User: A lone tryptophan sits on a loop at the rim of this site on peroxisomal trans-2-enoyl-CoA reductase from Hyphomicrobiales. The binder is a 94-residue miniprotein.

Target: MVGMTHALALEAGPRGVTVNAVAPGWVETGASTDEERRAAEATPCGRAGTPDEIAAAVGFLASPKASYINGAVLVVDGGNILQERKA

Starting binder: LNIKIKEYDLDIKKPKISGDQSEITKKVVKVFKKIKGHPSIVLVPDKNGTVRQFVYSDKKGKLRLYRFENLLKLPEKKRIKIKKKVLKNILKKL

Here is the predicted structure of the unmutated complex.
Amino acid sequence: MVGMTHALALEAGPRGVTVNAVAPGWVETGASTDEERRAAEATPCGRAGTPDEIAAAVGFLASPKASYINGAVLVVDGGNILQERKA
Amino acid sequence: LNIKIKEYDLDIKKPKISGDQSEITKKVVKVFKKIKGHPSIVLVPDKNGTVRQFVYSDKKGKLRLYRFENLLKLPEKKRIKIKKKVLKNILKKL
Repeated sequence: MVGMTHALALEAGPRGVTVNAVAPGWVETGASTDEERRAAEATPCGRAGTPDEIAAAVGFLASPKASYINGAVLVVDGGNILQERKA
Repeated sequence: LNIKIKEYDLDIKKPKISGDQSEITKKVVKVFKKIKGHPSIVLVPDKNGTVRQFVYSDKKGKLRLYRFENLLKLPEKKRIKIKKKVLKNILKKL
């Protein structure tokens, strides 16, 4: 995923097109299991994200205000990946 | 081998979307009815890191959703090749 984002961003940039990704962490859905809820509570933010929070990130990256953001992978996970990297 | 790639107009009233990604996609549709985009692609992986859909905005600012159907029936190498081909064809239109 990251390599695809970077490669496409480099190809798209000369055309005035940005390519980015939103990498969600734990997200609260109607299908969440007890294990998923416990994992979400263990995040630095102490909760799952919402679908609205992920959608806001996607909307920003697709908006004109993000026109100089190209090749970014925006992690939206309440900081969870930072604590997993210590393991 | 028949891979279905569906384009969804984000202005449509009733997108047929299922699974965990469907709740995120429904909210993306809601957000994008309120904004005009810039020429862009936003990849949206599932929780396993597999890119199964993306949002595309053309130079008119119209937002579209693309989903890869039946993709898991293929070896990973072919899945990557098909995703790259689709994305490159979209880039040619921008």

How do they meet?

Reply: All structures and binding effects here are computed, so they may be mistaken. The binder's first helix lies against target P51 to G59, its second strand pairs with target T18 to V22, and its second helix covers target M4, L8 and E11. This design is the first baseline.

User: Is K27Q+I35R+V42A enhancing, neutral or detrimental for affinity?

Reply: Strongly detrimental, by prediction. No reliable pose emerges. The old residues supply a salt bridge to target D52 and nonpolar contacts with V58, G59, L61 and A62, but blame cannot be assigned to one swap.

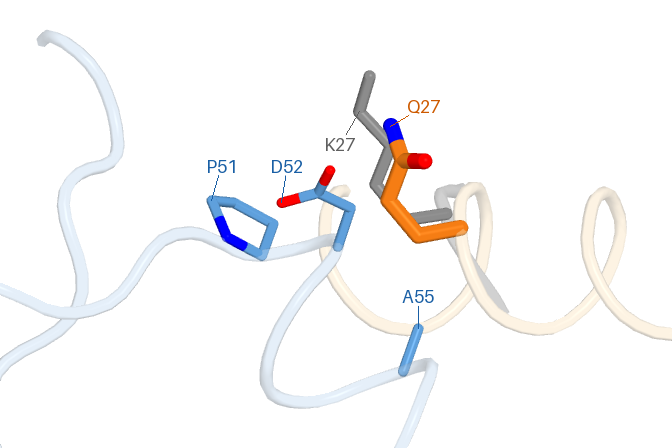
K27Q near target P51, D52 and A55, with the old side chain gray, the new one orange and target residues blue. Here and below, any dashes link polar atoms that lie close in one sampled model; a bond that most other predictions lack is treated as absent in the text.

User: How does V31E compare with the baseline?

Reply: It is predicted to match closely. Glutamate keeps valine's contact with target A55, perhaps leaving its charge in solvent.

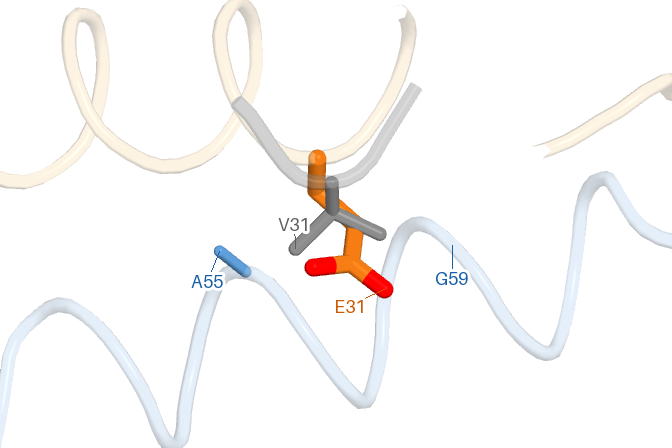
V31E beside target A55 and G59.

User: Does K92E help or hurt?

Reply: Neither, as modelled. Both residues only graze target R15, so reversing the charge yields no salt bridge.

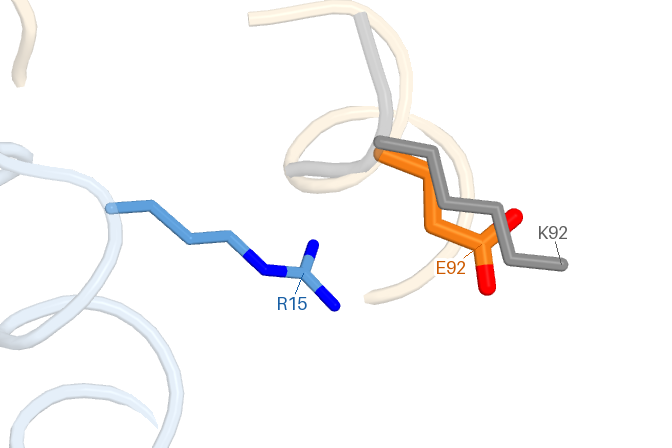
K92E near target R15.

User: How would you classify G37V?

Reply: Neutral in the prediction. Like glycine, valine merely skirts target A62 and P64.

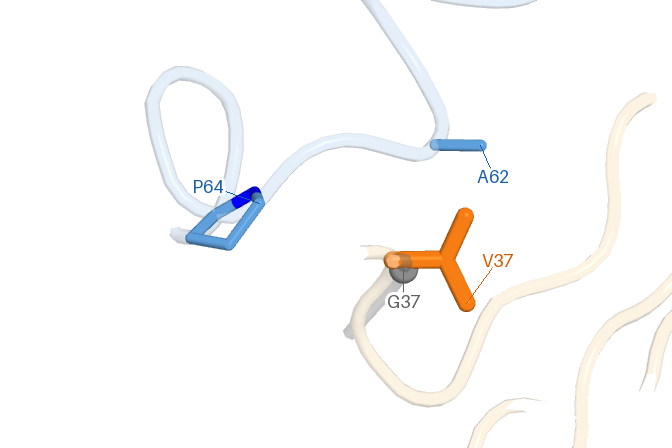
G37V near target A62 and P64.

User: How does K88E+K92L+L94Y measure up?

Reply: Its expected affinity is about the same. A salt bridge to target E11 becomes a like-charge pairing, position 92 stays marginal, and tyrosine keeps the contact with target V17. That bridge seems dispensable, unless the other swaps compensate.

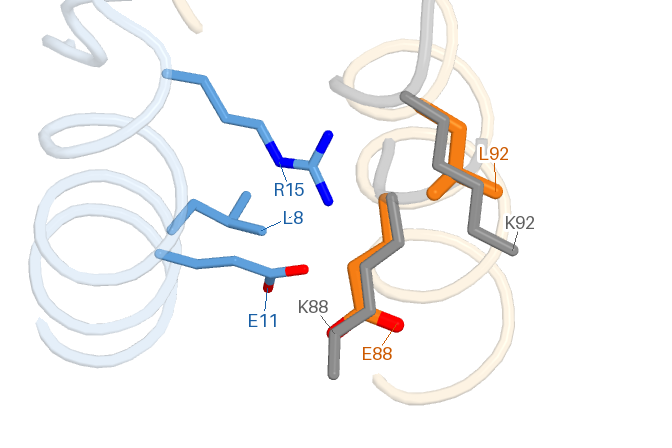
K88E and K92L with target L8, E11 and R15.

User: Does I41F help or hurt?

Reply: Neither is predicted. The ring reaches target V17 as well as V19, while the backbone hydrogen bonds to T18 and N20 persist and probably matter more.

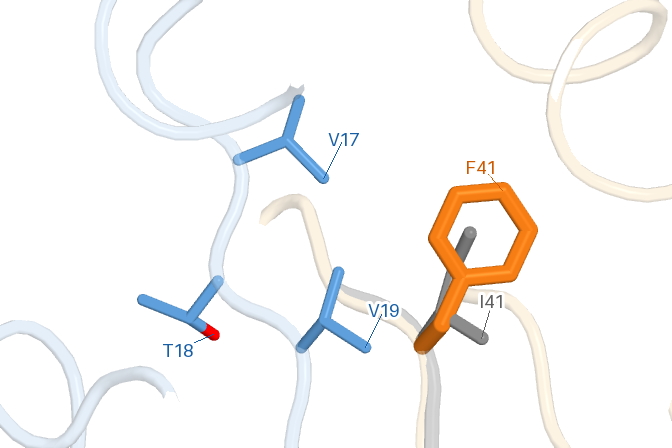
I41F against target V17, T18 and V19.

User: Which class does V42F fall into?

Reply: Detrimental in the model, with no dependable pose. Valine nestles among target V58, L61 and A62, where a rigid ring is probably too large.

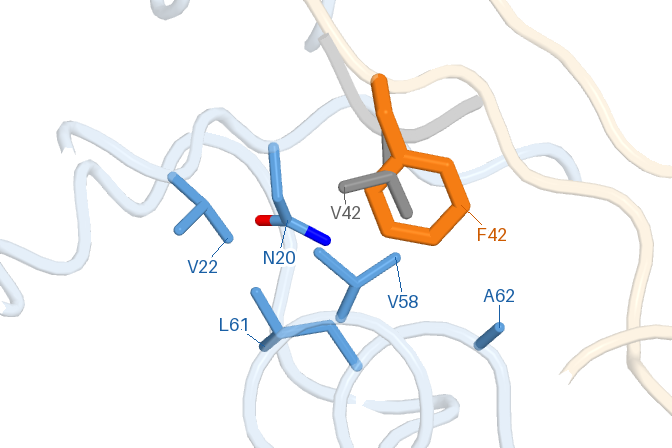
V42F among target N20, V22, V58, L61 and A62.

User: Where does L43F stand against the baseline?

Reply: Level with it, computationally. Phenylalanine adds target L8 and V19 to leucine's M4, T5 and A21 and preserves strand pairing. This hollow apparently accepts the bulk without rewarding it.

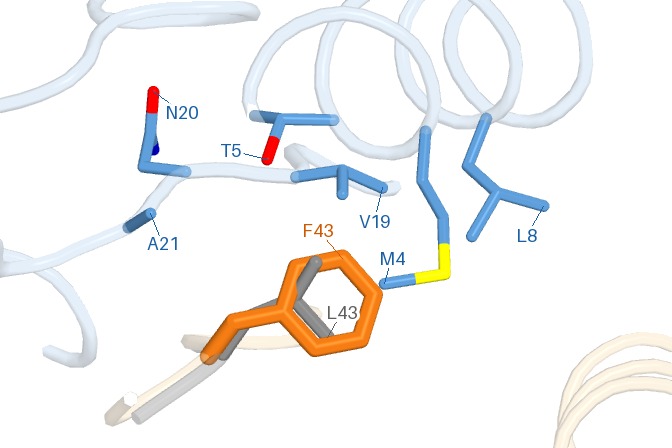
L43F with target M4, T5, L8, V19 and A21.

User: Does H38R help or hurt?

Reply: It is predicted to help, and becomes the baseline. Arginine retains the hydrogen bond to target T18 and the backbone pairing with A62. It trades histidine's bonds to the backbone of target A62 and S63 for one to G16, which its longer reach may suit better.

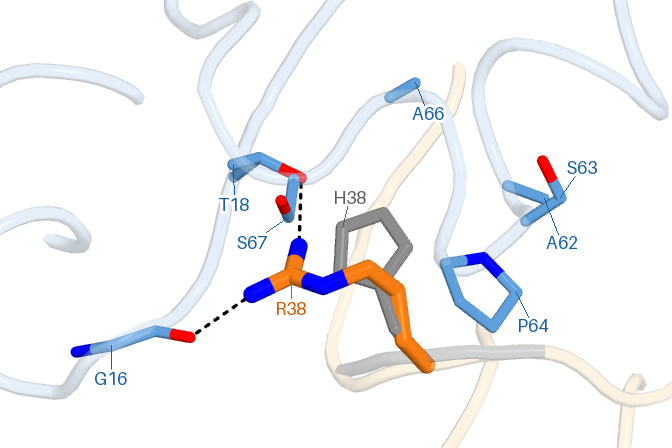
H38R among target G16, T18, A62, S63, P64 and S67.

User: What is the verdict on G37A+V55A+L91M?

Reply: Detrimental to predicted affinity. Binder position 55 loses hold of target V58, methionine shifts from target L8 toward E11, and position 37 stays peripheral. Lost nonpolar packing is a plausible cause, though no swap is isolated.

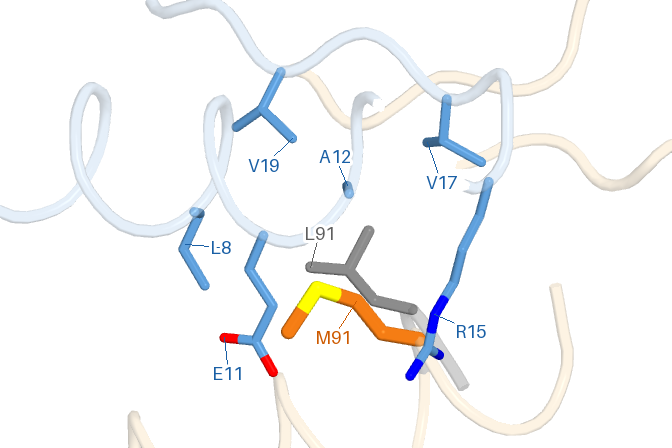
L91M near target L8, E11, A12 and R15.

User: How does K27D compare?

Reply: The prediction matches the baseline. Aspartate still touches target P51 but forfeits the salt bridge to D52. That bridge therefore looks optional, which casts suspicion on I35R or V42A in the first variant.

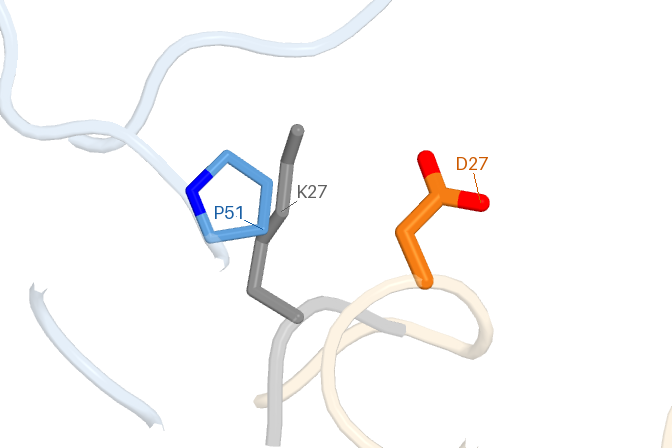
K27D by target P51, with the old binder laid onto the new pose.

User: Does V42I+P45M+K83L help or hurt?

Reply: It helps in the model, and all three swaps join the baseline. Isoleucine stays against target L61 and A62, and leucine offers target M4 a wholly nonpolar partner. Methionine has the backbone NH that proline lacks, and gains a backbone hydrogen bond with target V22. Extended strand pairing is an appealing explanation, but the credit belongs to the set.

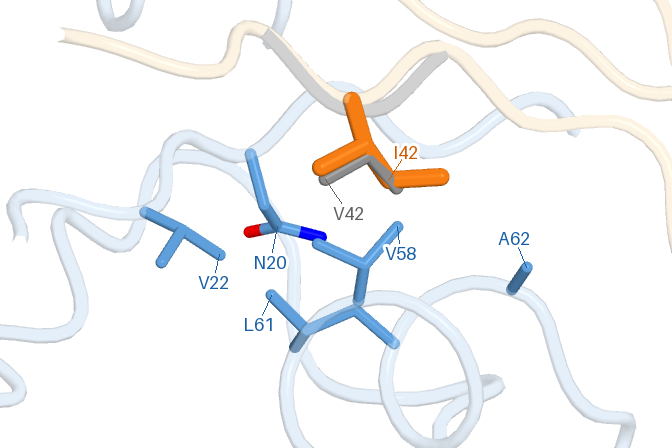
V42I among target N20, V22, V58, L61 and A62.

User: How do you classify E23F+I41R+L91Q?

Reply: Severely detrimental, as computed, with no trustworthy pose. E23 loses the carboxylate suited to bonding with target G30's backbone, while polar groups replace hydrocarbon facing target V19, A12 and V17. Burying those groups could be costly, though the effects are inseparable.

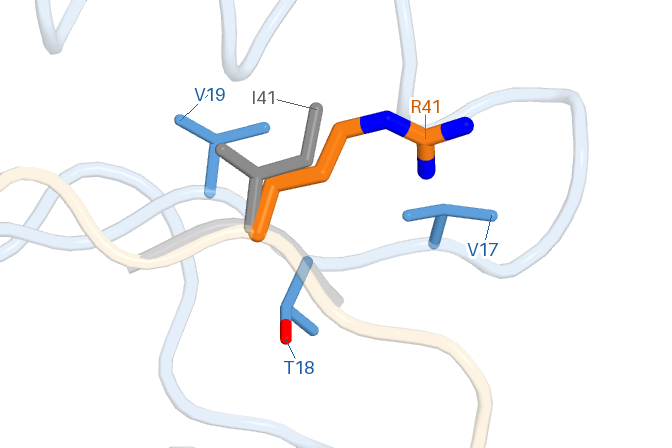
I41R beside target V17, T18 and V19.

User: How does Q53I fare against the baseline?

Reply: It is predicted to outperform it, and is carried forward. Neither residue touches the target consistently, so direct contacts do not explain this. Isoleucine favors strands and may steady the binder's sheet. Nearby, binder S40, I41 and L43 gain contacts, while some from the first helix disappear.

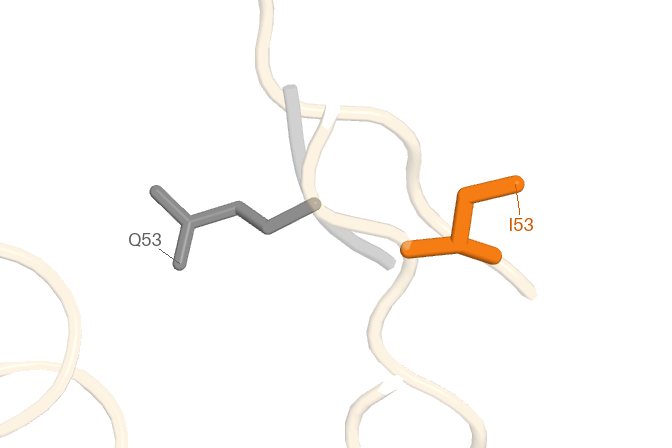
Q53I, with the old binder laid onto the new pose and no target residue close enough to draw.

User: Does V31A help or hurt?

Reply: Neither, by prediction. Alanine hardly reaches target A55, suggesting valine's contact there contributes little.

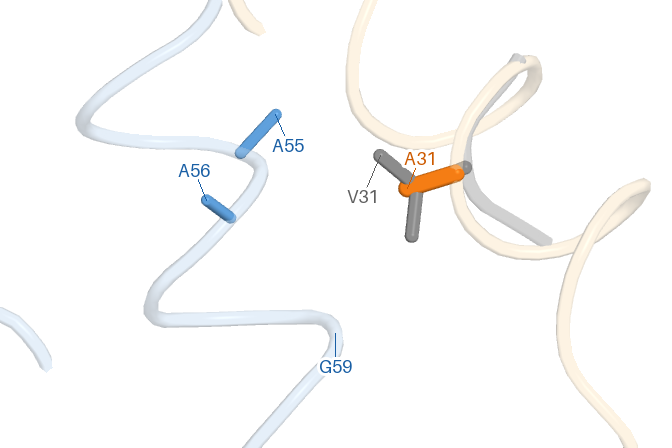
V31A near target A55, A56 and G59.

User: Is V31W+L43Y+K84I enhancing, neutral or detrimental?

Reply: Predicted to be detrimental. Tryptophan hydrogen bonds to target D52, tyrosine bonds to M1 and T5 but leaves L8, and isoleucine meets M4. The binder's salt bridge to D52 and its contacts with target G3 vanish. Bulk may displace the helices, but the cause is unresolved.

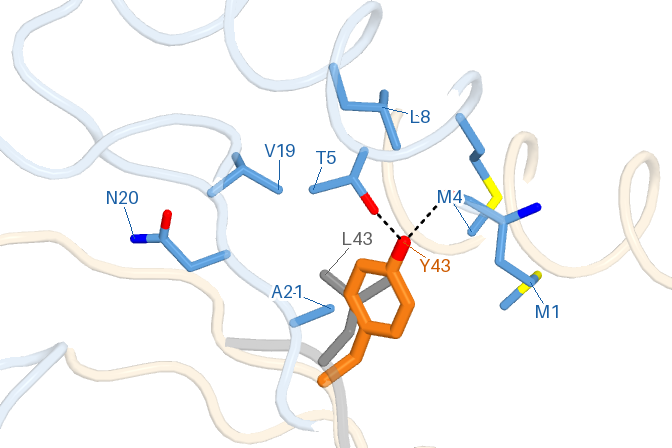
L43Y with target M1, M4, T5, L8 and A21.

User: How does P39G+S40A+L43F compare?

Reply: It falls short in the prediction. Positions 39 and 40 keep similar contacts, and phenylalanine again adds target V19. Since L43F alone is neutral on an earlier baseline, the other swaps are likelier causes, perhaps because glycine loosens the loop entering the strand.

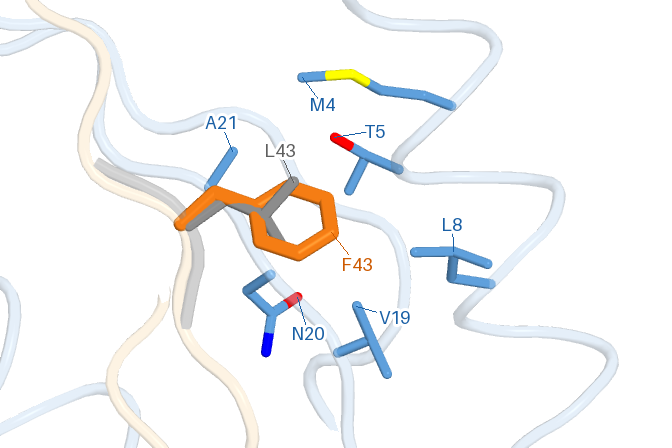
L43F amid target M4, T5, L8, V19 and A21.

User: Does V28R help or hurt?

Reply: It is predicted to hurt badly. Arginine keeps target A55 but loses V58, and binder E23 and I24 slip off target P51 and I54. A long, charged side chain probably cannot fit this nonpolar seam.

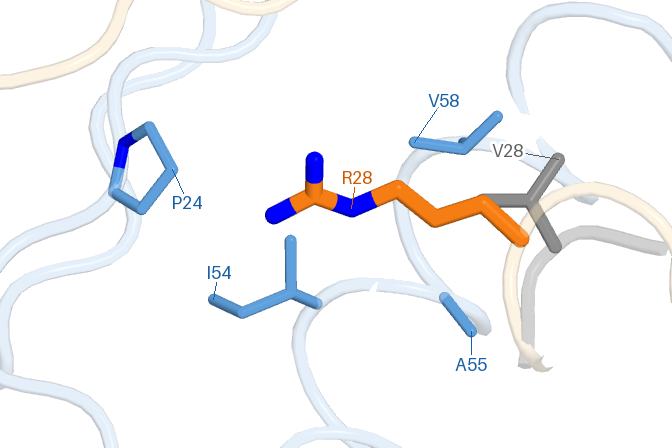
V28R among target P24, I54, A55 and V58.

User: Which design is best overall?

Reply: The one carrying H38R+V42I+P45M+K83L+Q53I, which has a confidently modelled interface and is predicted to bind far better than the start.

Final binder: LNIKIKEYDLDIKKPKISGDQSEITKKVVKVFKKIKGRPSIILVMDKNGTVRIFVYSDKKGKLRLYRFENLLKLPEKKRIKILKKVLKNILKKL

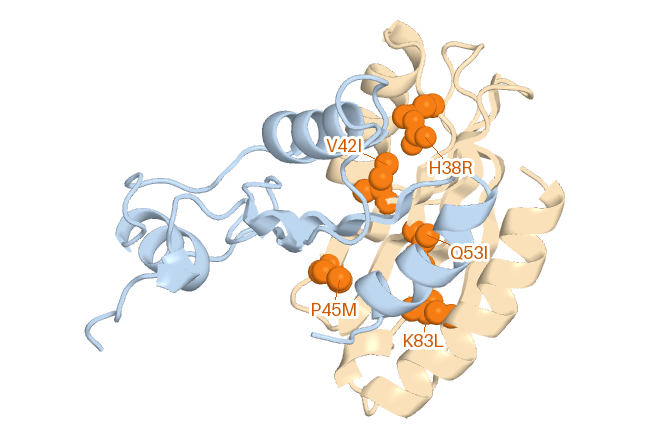
The final complex, with the target pale blue, the binder pale orange and changed side chains as orange spheres.

User: What does this target want from a binder?

Reply: The predictions favor a strand paired with target T18, N20 and V22 through binder positions 41, 43 and 45, flanked by nonpolar packing. Toward target A55, V58, L61 and A62, they favor compact branched residues: valine at 28, and valine or isoleucine at 42. Positions 41 and 43 take aliphatic residues or phenylalanine, and the best design covers target M4, L8 and V17 with leucines at 83, 87 and 91.

They also favor arginine at 38, reaching target G16 and T18, isoleucine at 53, and methionine at 45 alongside the swaps at 42 and 83. Positions 31, 37 and 92 tolerate the single swaps tried, and the salt bridges to target D52 and E11 appear optional. They disfavor arginine at 28 and phenylalanine at 42 and, less certainly, polar residues at 41 and 91 or glycine at 39.